Side-chain changes in a minibinder for a fungal oxidoreductase domain

The target was an NADP-dependent oxidoreductase domain-containing protein from Agaricomycetes, possibly a single domain of it: MSTRIPLLFGTMTIGFDGKNRVRTSKENDCQELLDTFFSHGHTELDTAQVYAEGTTEQVLAKLDVKNATIDTKVWPVNPGDHSPEKLRSIFLTSLQHLKHNVRVLYLHAPDRSVPFEDTVREINNLYKEGRL

The starting design was a minibinder of 94 residues: GRRIHIDLFPGDDDDEDNYLQVSFAKEPDDGNRKIKISHPVRVEFPNEDLDLSNADIYQKVQIRLLRLLGRSEIQTLEDVIEVIREMLDEFRRQ

The predicted pose of the binder on its target:
Amino acid sequence: MSTRIPLLFGTMTIGFDGKNRVRTSKENDCQELLDTFFSHGHTELDTAQVYAEGTTEQVLAKLDVKNATIDTKVWPVNPGDHSPEKLRSIFLTSLQHLKHNVRVLYLHAPDRSVPFEDTVREINNLYKEGRL
Amino acid sequence: GRRIHIDLFPGDDDDEDNYLQVSFAKEPDDGNRKIKISHPVRVEFPNEDLDLSNADIYQKVQIRLLRLLGRSEIQTLEDVIEVIREMLDEFRRQ
Repeated sequence: MSTRIPLLFGTMTIGFDGKNRVRTSKENDCQELLDTFFSHGHTELDTAQVYAEGTTEQVLAKLDVKNATIDTKVWPVNPGDHSPEKLRSIFLTSLQHLKHNVRVLYLHAPDRSVPFEDTVREINNLYKEGRL
Repeated sequence: GRRIHIDLFPGDDDDEDNYLQVSFAKEPDDGNRKIKISHPVRVEFPNEDLDLSNADIYQKVQIRLLRLLGRSEIQTLEDVIEVIREMLDEFRRQ
């Protein structure tokens, strides 16, 4: 039955006017993109905390995302950002801005200053808490 | 399950902003869906005829692409790549 290639809609160019890489900032235009994507049976959105200087997730909160699943990502802007305390803080900020559940959390790039085991343990803690 | 992430964007600076990028990521089969590291493969489509830094043009391009990708015969990565090429050729012929 699933013969069509599964697609995720990338949201990097959606955000507040004037922010990094933003091409679509008007709410109606953003909604038109999502509605077009959804109208063809796709249901998966891809975003990231750093997109549009943090404003992509805020724009998505204002849109009607219907029943879409949303994946987000944490980029290690500074070494140590994937440490348990920092990762949690960054992800909770994403949840606050996005106001939608997150299906998948990506580590956007490696943070080699943090043992991967520590990062994975904290993500598992977030999962046990129901935040993933 | 294999997924294809489609990111469509112009580049970041004026001299390199006029291309369409499609990013593909292969998800691991190991079942650890909550923790992933992004490994996109980027395919660049030359586009010297459209000003993708113009928001109205970009909106039209994105809407057209989303409609073309909504067709049920789009089943493989190669189908996606061909649809994008055909779309860009269509815009060039205007």

The site combined strand, helix and loop surfaces. The binder's first strand ran along target residues I5 to G10, and its third strand met target V104 and Y106. Its first helix lay against the target helix bearing E32, L33, T36 and F37, while its loops reached target M12 and R23. All structures and outcomes described here were computed, not measured. Each mutant was compared with the parent sequence, meaning the best design up to that point, and its changes were kept only if it improved on that parent.

The first mutant carried I63Y and I74W on the binder, and its predicted affinity decreased relative to the parent sequence. In the binder's helix, I63 had rested against target E32, L33 and T36. Tyrosine hydrogen-bonded to the backbone of L33 but gave up E32. In a binder loop, W74 only grazed the target and lacked the backbone hydrogen bond that I74 had made with target I5. Either larger ring may have fitted poorly.

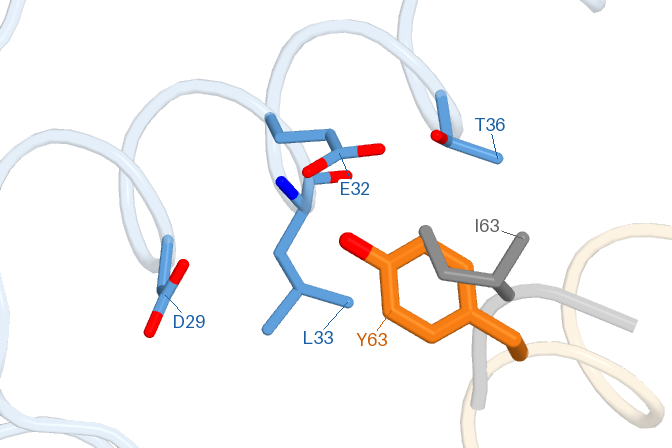
The I63Y change near target D29, E32, L33 and T36, with the old side chain in gray, the new one in orange and target residues in blue. Each close-up shows one of several predicted models, with close polar atoms joined by dashes; the text follows the consensus of the predictions, so the two can differ.

On the next prediction, D12K with S72A would make binding no different. Binder loop residue D12 had only brushed target R21, and lysine put a like charge near that arginine. S72 lost its faint contact with target R4 on becoming alanine. Both positions seemed too peripheral in this pose to matter much.

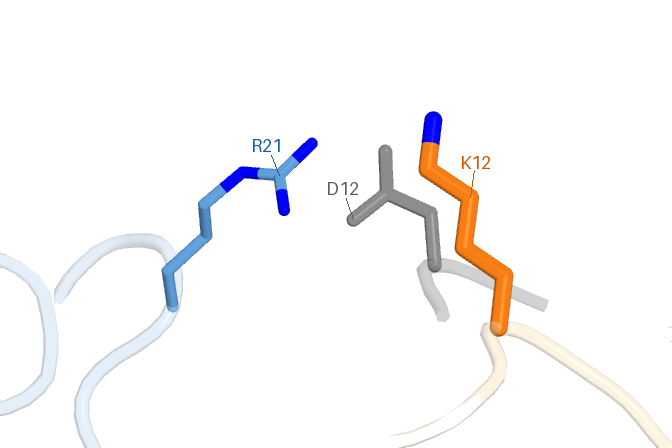
The D12K change near target R21, with the old binder laid onto the new pose.

The pair I6M and E27R left predicted affinity about as it was. Methionine preserved the first strand's contact with target L7 and its backbone hydrogen bond to target G10. On the second strand, E27 had hydrogen-bonded to target Y106 while lying near the acidic D71. Arginine instead formed a salt bridge with target E44 and a hydrogen bond to T69, but approached the basic R103. On this surface of mixed charge, one repulsion may simply have replaced another.

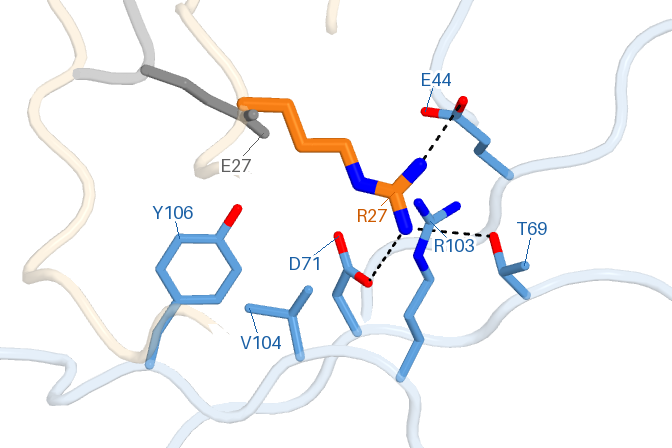
The E27R change among target E44, T69, D71, R103, V104 and Y106.

If Q62D and R67M were adopted, the parent sequence was expected to be the better binder. Both lay in the binder's helix, where Q62 had touched target L33 and R67 had skimmed target T36 and H40. The mutant could not be placed reliably, so its contacts were unknown. A charged aspartate beside a leucine was a plausible liability, though only as an inference.

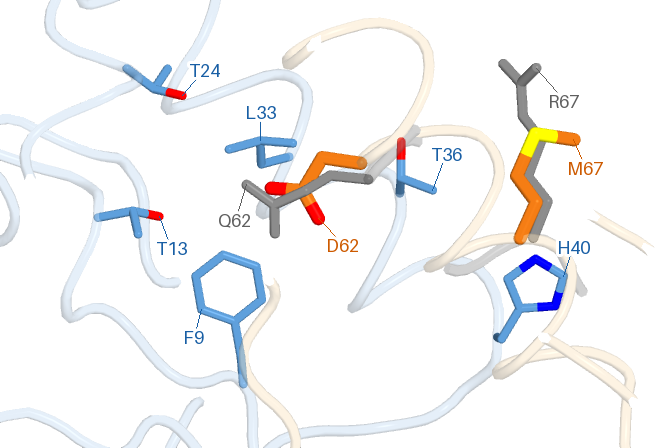
The Q62D and R67M changes, shown with target F9, T13, T24, L33, T36 and H40.

It seemed from the modelling that Q62V with I74Y left affinity where it was. Valine maintained the contact with target L33, so position 62 apparently did not require an amide. Y74 lay against target R4, I5 and L7 in place of the former backbone hydrogen bond, while binder L66 lost touch with target L33. The gains and losses may have balanced.

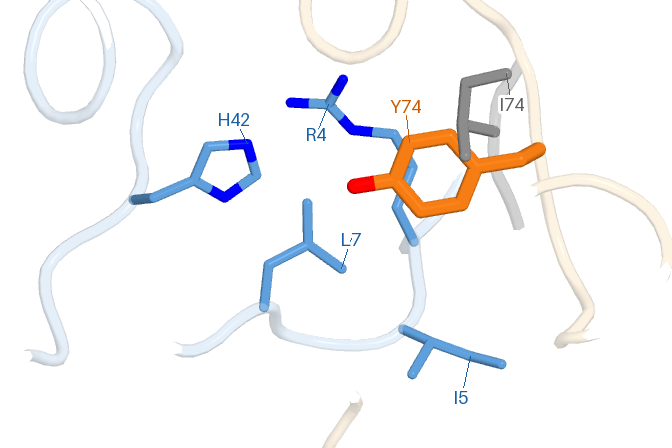
The I74Y change beside target R4, I5, L7 and H42.

The mutant with D12E and Q59N was predicted to be a worse binder than the parent sequence. Binder D12 had been marginal, whereas Q59 in the helix had touched target D29 and L33 and hydrogen-bonded to E32 and the backbone of D29. Asparagine offers the same amide on a shorter arm and might not have reached these partners. No dependable pose emerged to check this, and neither change was tested alone.

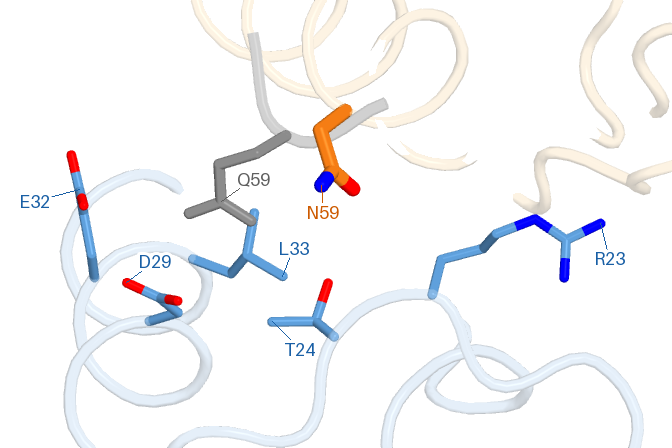
The Q59N change, shown with target R23, T24, D29, E32 and L33.

With K36R and L52F on the binder, computed affinity roughly matched that of the parent sequence. On the third strand, arginine lay against target V104 and Y106 as lysine had. It hydrogen-bonded to Y106, but lacked the backbone bond to target L107 and came near the like charge of R103. Loop residue 52 bonded to target R23 through its backbone in both versions, which may explain why its side chain could vary.

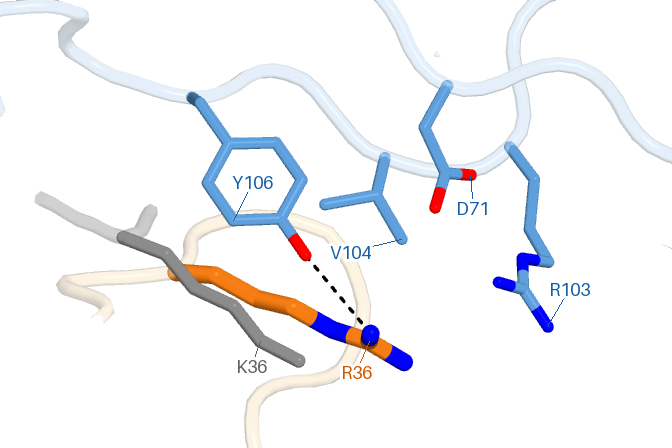
The K36R change near target D71, R103, V104 and Y106.

By prediction, P28F together with S38V would make binding stronger. Position 28, on the second strand, had no lasting target contact before or after, and position 38, on the third, lost its faint contacts around target Y106. Elsewhere, binder E27 gained a salt bridge with target R103 and binder R3 met target P6. The changed residues' contacts did not explain the gain, although phenylalanine and valine both suit strands and may have steadied the binder's sheet. This mutant became the parent sequence.

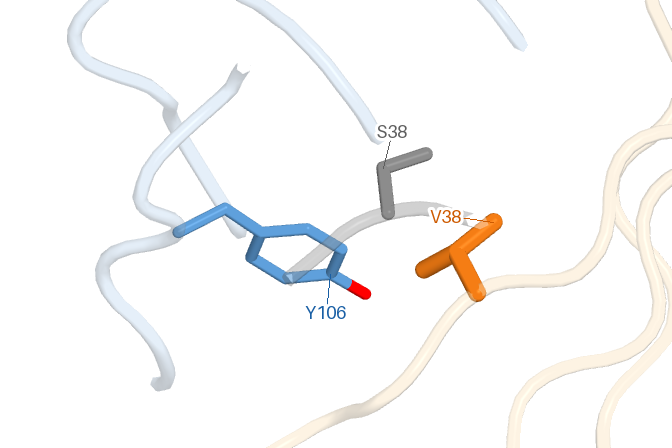
The S38V change near target Y106, with the old binder laid onto the new pose.

The single change I63A greatly weakened predicted affinity. Alanine had no stable contact with the target, where isoleucine had covered E32, L33 and T36. One helical turn away, binder Q59 also lost its hydrogen bonds to target D29 and E32. A substantial nonpolar side chain at position 63 thus appeared to seat one helix against the other.

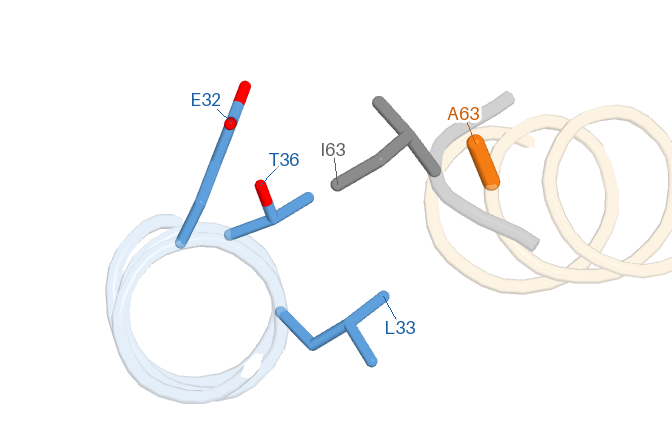
The I63A change opposite target E32, L33 and T36.

If F9Y and R67Q were introduced, the parent sequence was expected to be about equalled as a binder. Binder loop residue F9 had touched target M12 and R21, and tyrosine retained only M12. Glutamine skimmed target T36 and H40 just as arginine had, suggesting that the charge at position 67 contributed little.

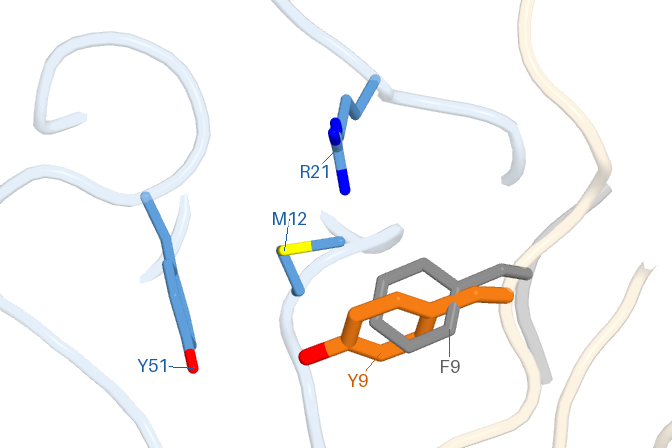
The binder's F9Y change near target M12, R21 and Y51.

It appeared that H5S left modelled affinity higher. Histidine on the first strand had leaned against target L8, whereas serine only grazed L8, G10 and D46. Around it, binder I6 and L69 gained contact with target L7, and binder F9 with target T13. The smaller residue probably let the strand settle more closely against the target. H5S was carried forward in the parent sequence.

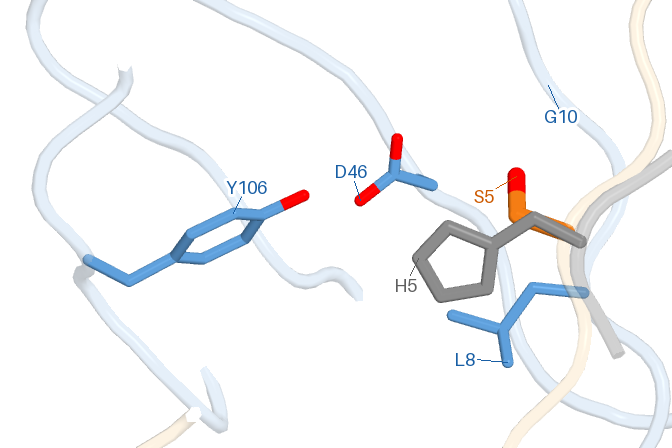
The H5S change among target L8, G10, D46 and Y106.

The mutant combining I63F and L66Y was computed to be a far worse binder than the parent sequence. F63 still touched target E32, L33 and T36. L66, however, had fitted among target F9, L33, T36 and F37, and tyrosine reached only the two phenylalanines. Binder D12 also lost a salt bridge that it made with target R21 in this parent. Two aromatic rings may have been too bulky for the space between the helices.

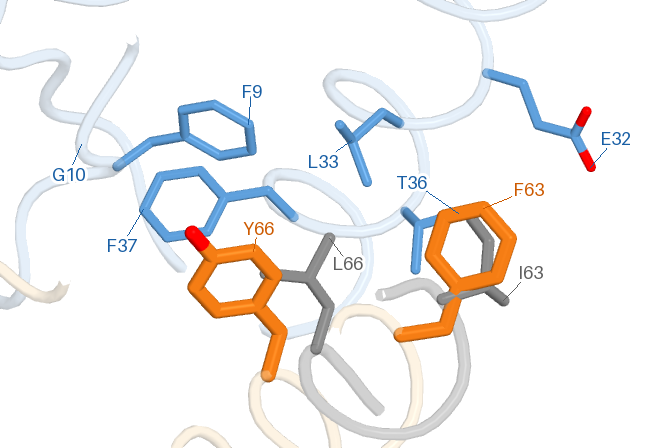
The L66Y and I63F changes against target F9, G10, E32, L33, T36 and F37.

With K36H and E73D on the binder, predicted affinity fell far below that of the parent sequence. K36 had by now formed a salt bridge with target D71. Histidine, shorter and mostly uncharged, lost it, despite staying against target V104 and Y106 and making a backbone bond with L107. D73 lost the loop's slight contact with target T3 and R4, and binder R2 and R3 also shed contacts. The missing salt bridge was a likely contributor, but was not isolated.

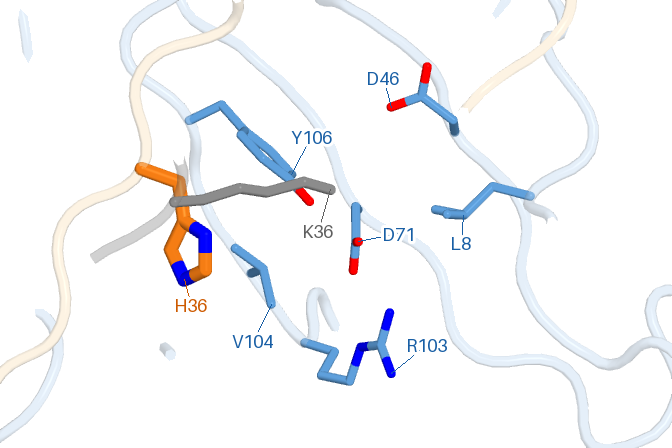
The K36H change, shown with target L8, D46, D71, R103, V104 and Y106.

On the next prediction, E27D with L66I would make binding much weaker. The shorter aspartate made no consistent target contact, forfeiting the salt bridge from E27 to target R103. I66 touched the same target residues as leucine, but binder I6 lost a backbone hydrogen bond to target L8. Either the reduced reach at position 27 or the branching close to the helix backbone at position 66 could have been responsible.

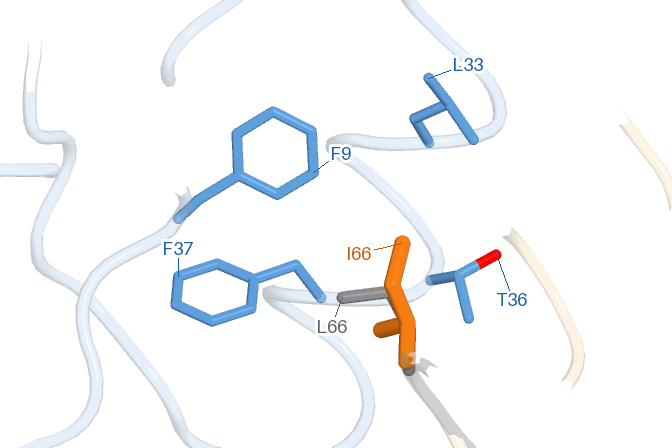
The L66I change among target F9, L33, T36 and F37.

The pair Y58E and Q75T improved predicted affinity. In the binder's helix, Y58 had lain against target T13 and R23 and hydrogen-bonded to T13. Glutamate gave up T13 but formed a salt bridge with R23, supplying that arginine with an opposite charge. Loop residue T75 stayed against target I5 without glutamine's hydrogen bond to the backbone of T3. On the first strand, binder S5 gained a hydrogen bond to target D46, and binder D7 one to the backbone of target T11. The salt bridge probably helped, though the credit could not be divided. Both changes entered the parent sequence.

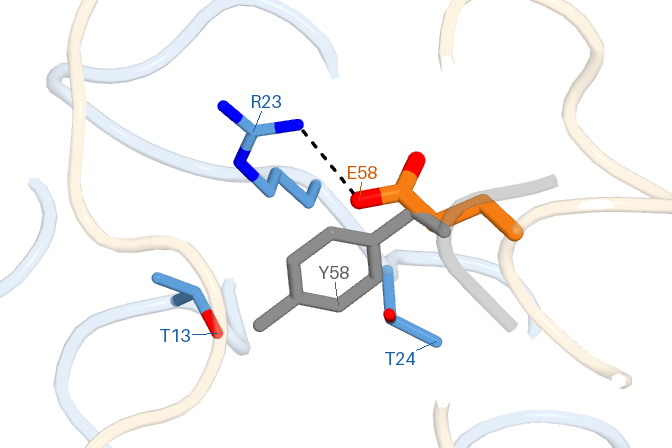
The Y58E change near target T13, R23 and T24.

If L20V and K34R were adopted, the parent sequence was expected to be by far the better binder. L20, on the second strand, had no regular target contact, and K34, on the third, lay near the like charge of target R103. The mutant's placement was too uncertain to interpret, so the contacts offered no explanation.

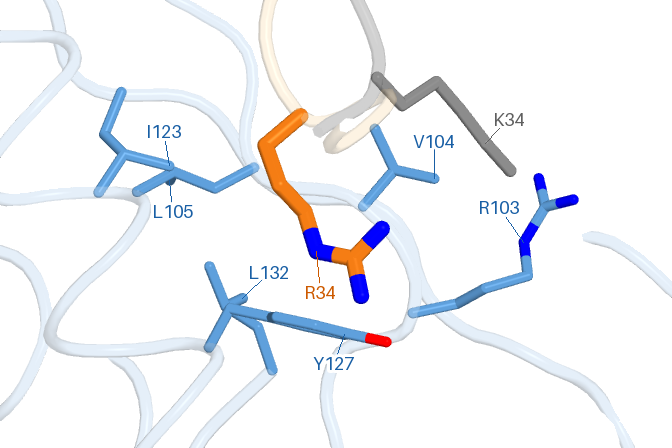
The K34R change, shown with target R103, V104, L105, I123, Y127 and L132.

It seemed that G11I left computed affinity far lower. This binder loop glycine had only brushed target R21 and R23, and isoleucine still brushed R23. Nearby, however, binder D7 lost its hydrogen bond to the backbone of target M12, and the backbone of binder F9 lost its bond to target R23. Glycine permits backbone angles that isoleucine cannot readily adopt, so the change probably reshaped the loop.

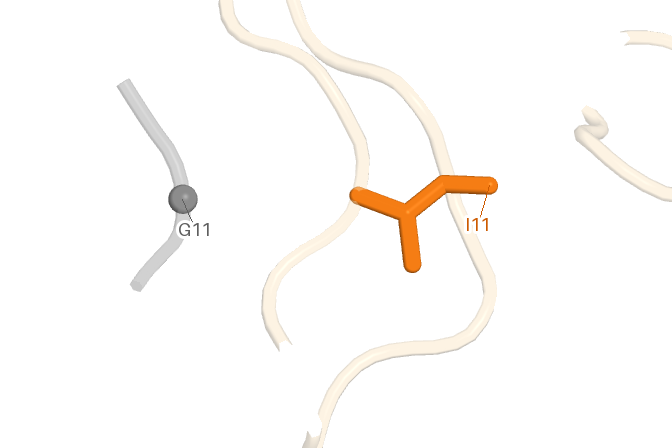
The G11I change, with the old binder laid onto the new pose and no target residue close enough to be drawn.

The best design overall carried H5S, P28F, S38V, Y58E and Q75T. It was predicted to bind far better than the starting design, and its interface was modelled with confidence. Its sequence was: GRRISIDLFPGDDDDEDNYLQVSFAKEFDDGNRKIKIVHPVRVEFPNEDLDLSNADIEQKVQIRLLRLLGRSEITTLEDVIEVIREMLDEFRRQ

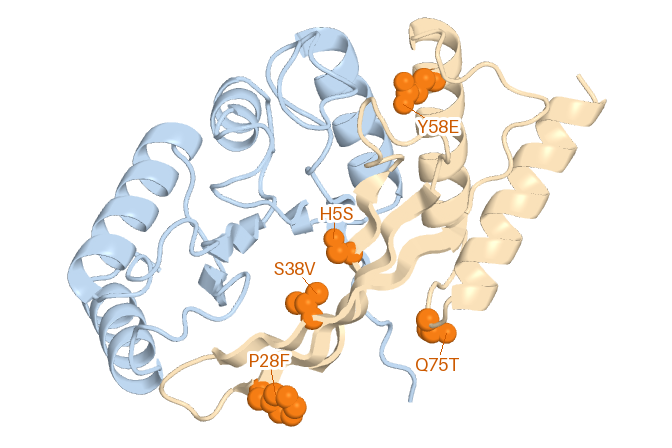
The whole final complex, with the target in pale blue, the binder in pale orange and the side chains that differ from the start as orange spheres.

For this target, the predictions favored a binder whose first strand paired closely with the target backbone from P6 to G10, with a small serine at binder position 5 facing target D46 and a glycine at position 11 in the following loop. Against the target helix they favored medium-sized aliphatic residues, I63 and L66, supported by Q59 reaching to target E32. The clearest things to avoid were alanine at 63 and isoleucine at 11. Aromatic residues at 63, tyrosine or isoleucine at 66 and asparagine at 59 also fared poorly, though only in paired changes.

Around this core, the predictions favored charged binder side chains long enough to meet their target partners: R3 with E44, E27 with R103, K36 with D71 and E58 with R23. Mutants with shorter residues at 27 or 36 did badly, again alongside other changes. The strand-friendly F28 and V38 were favored as a pair, while binder positions 52, 67 and 72 appeared to allow some freedom of side chain.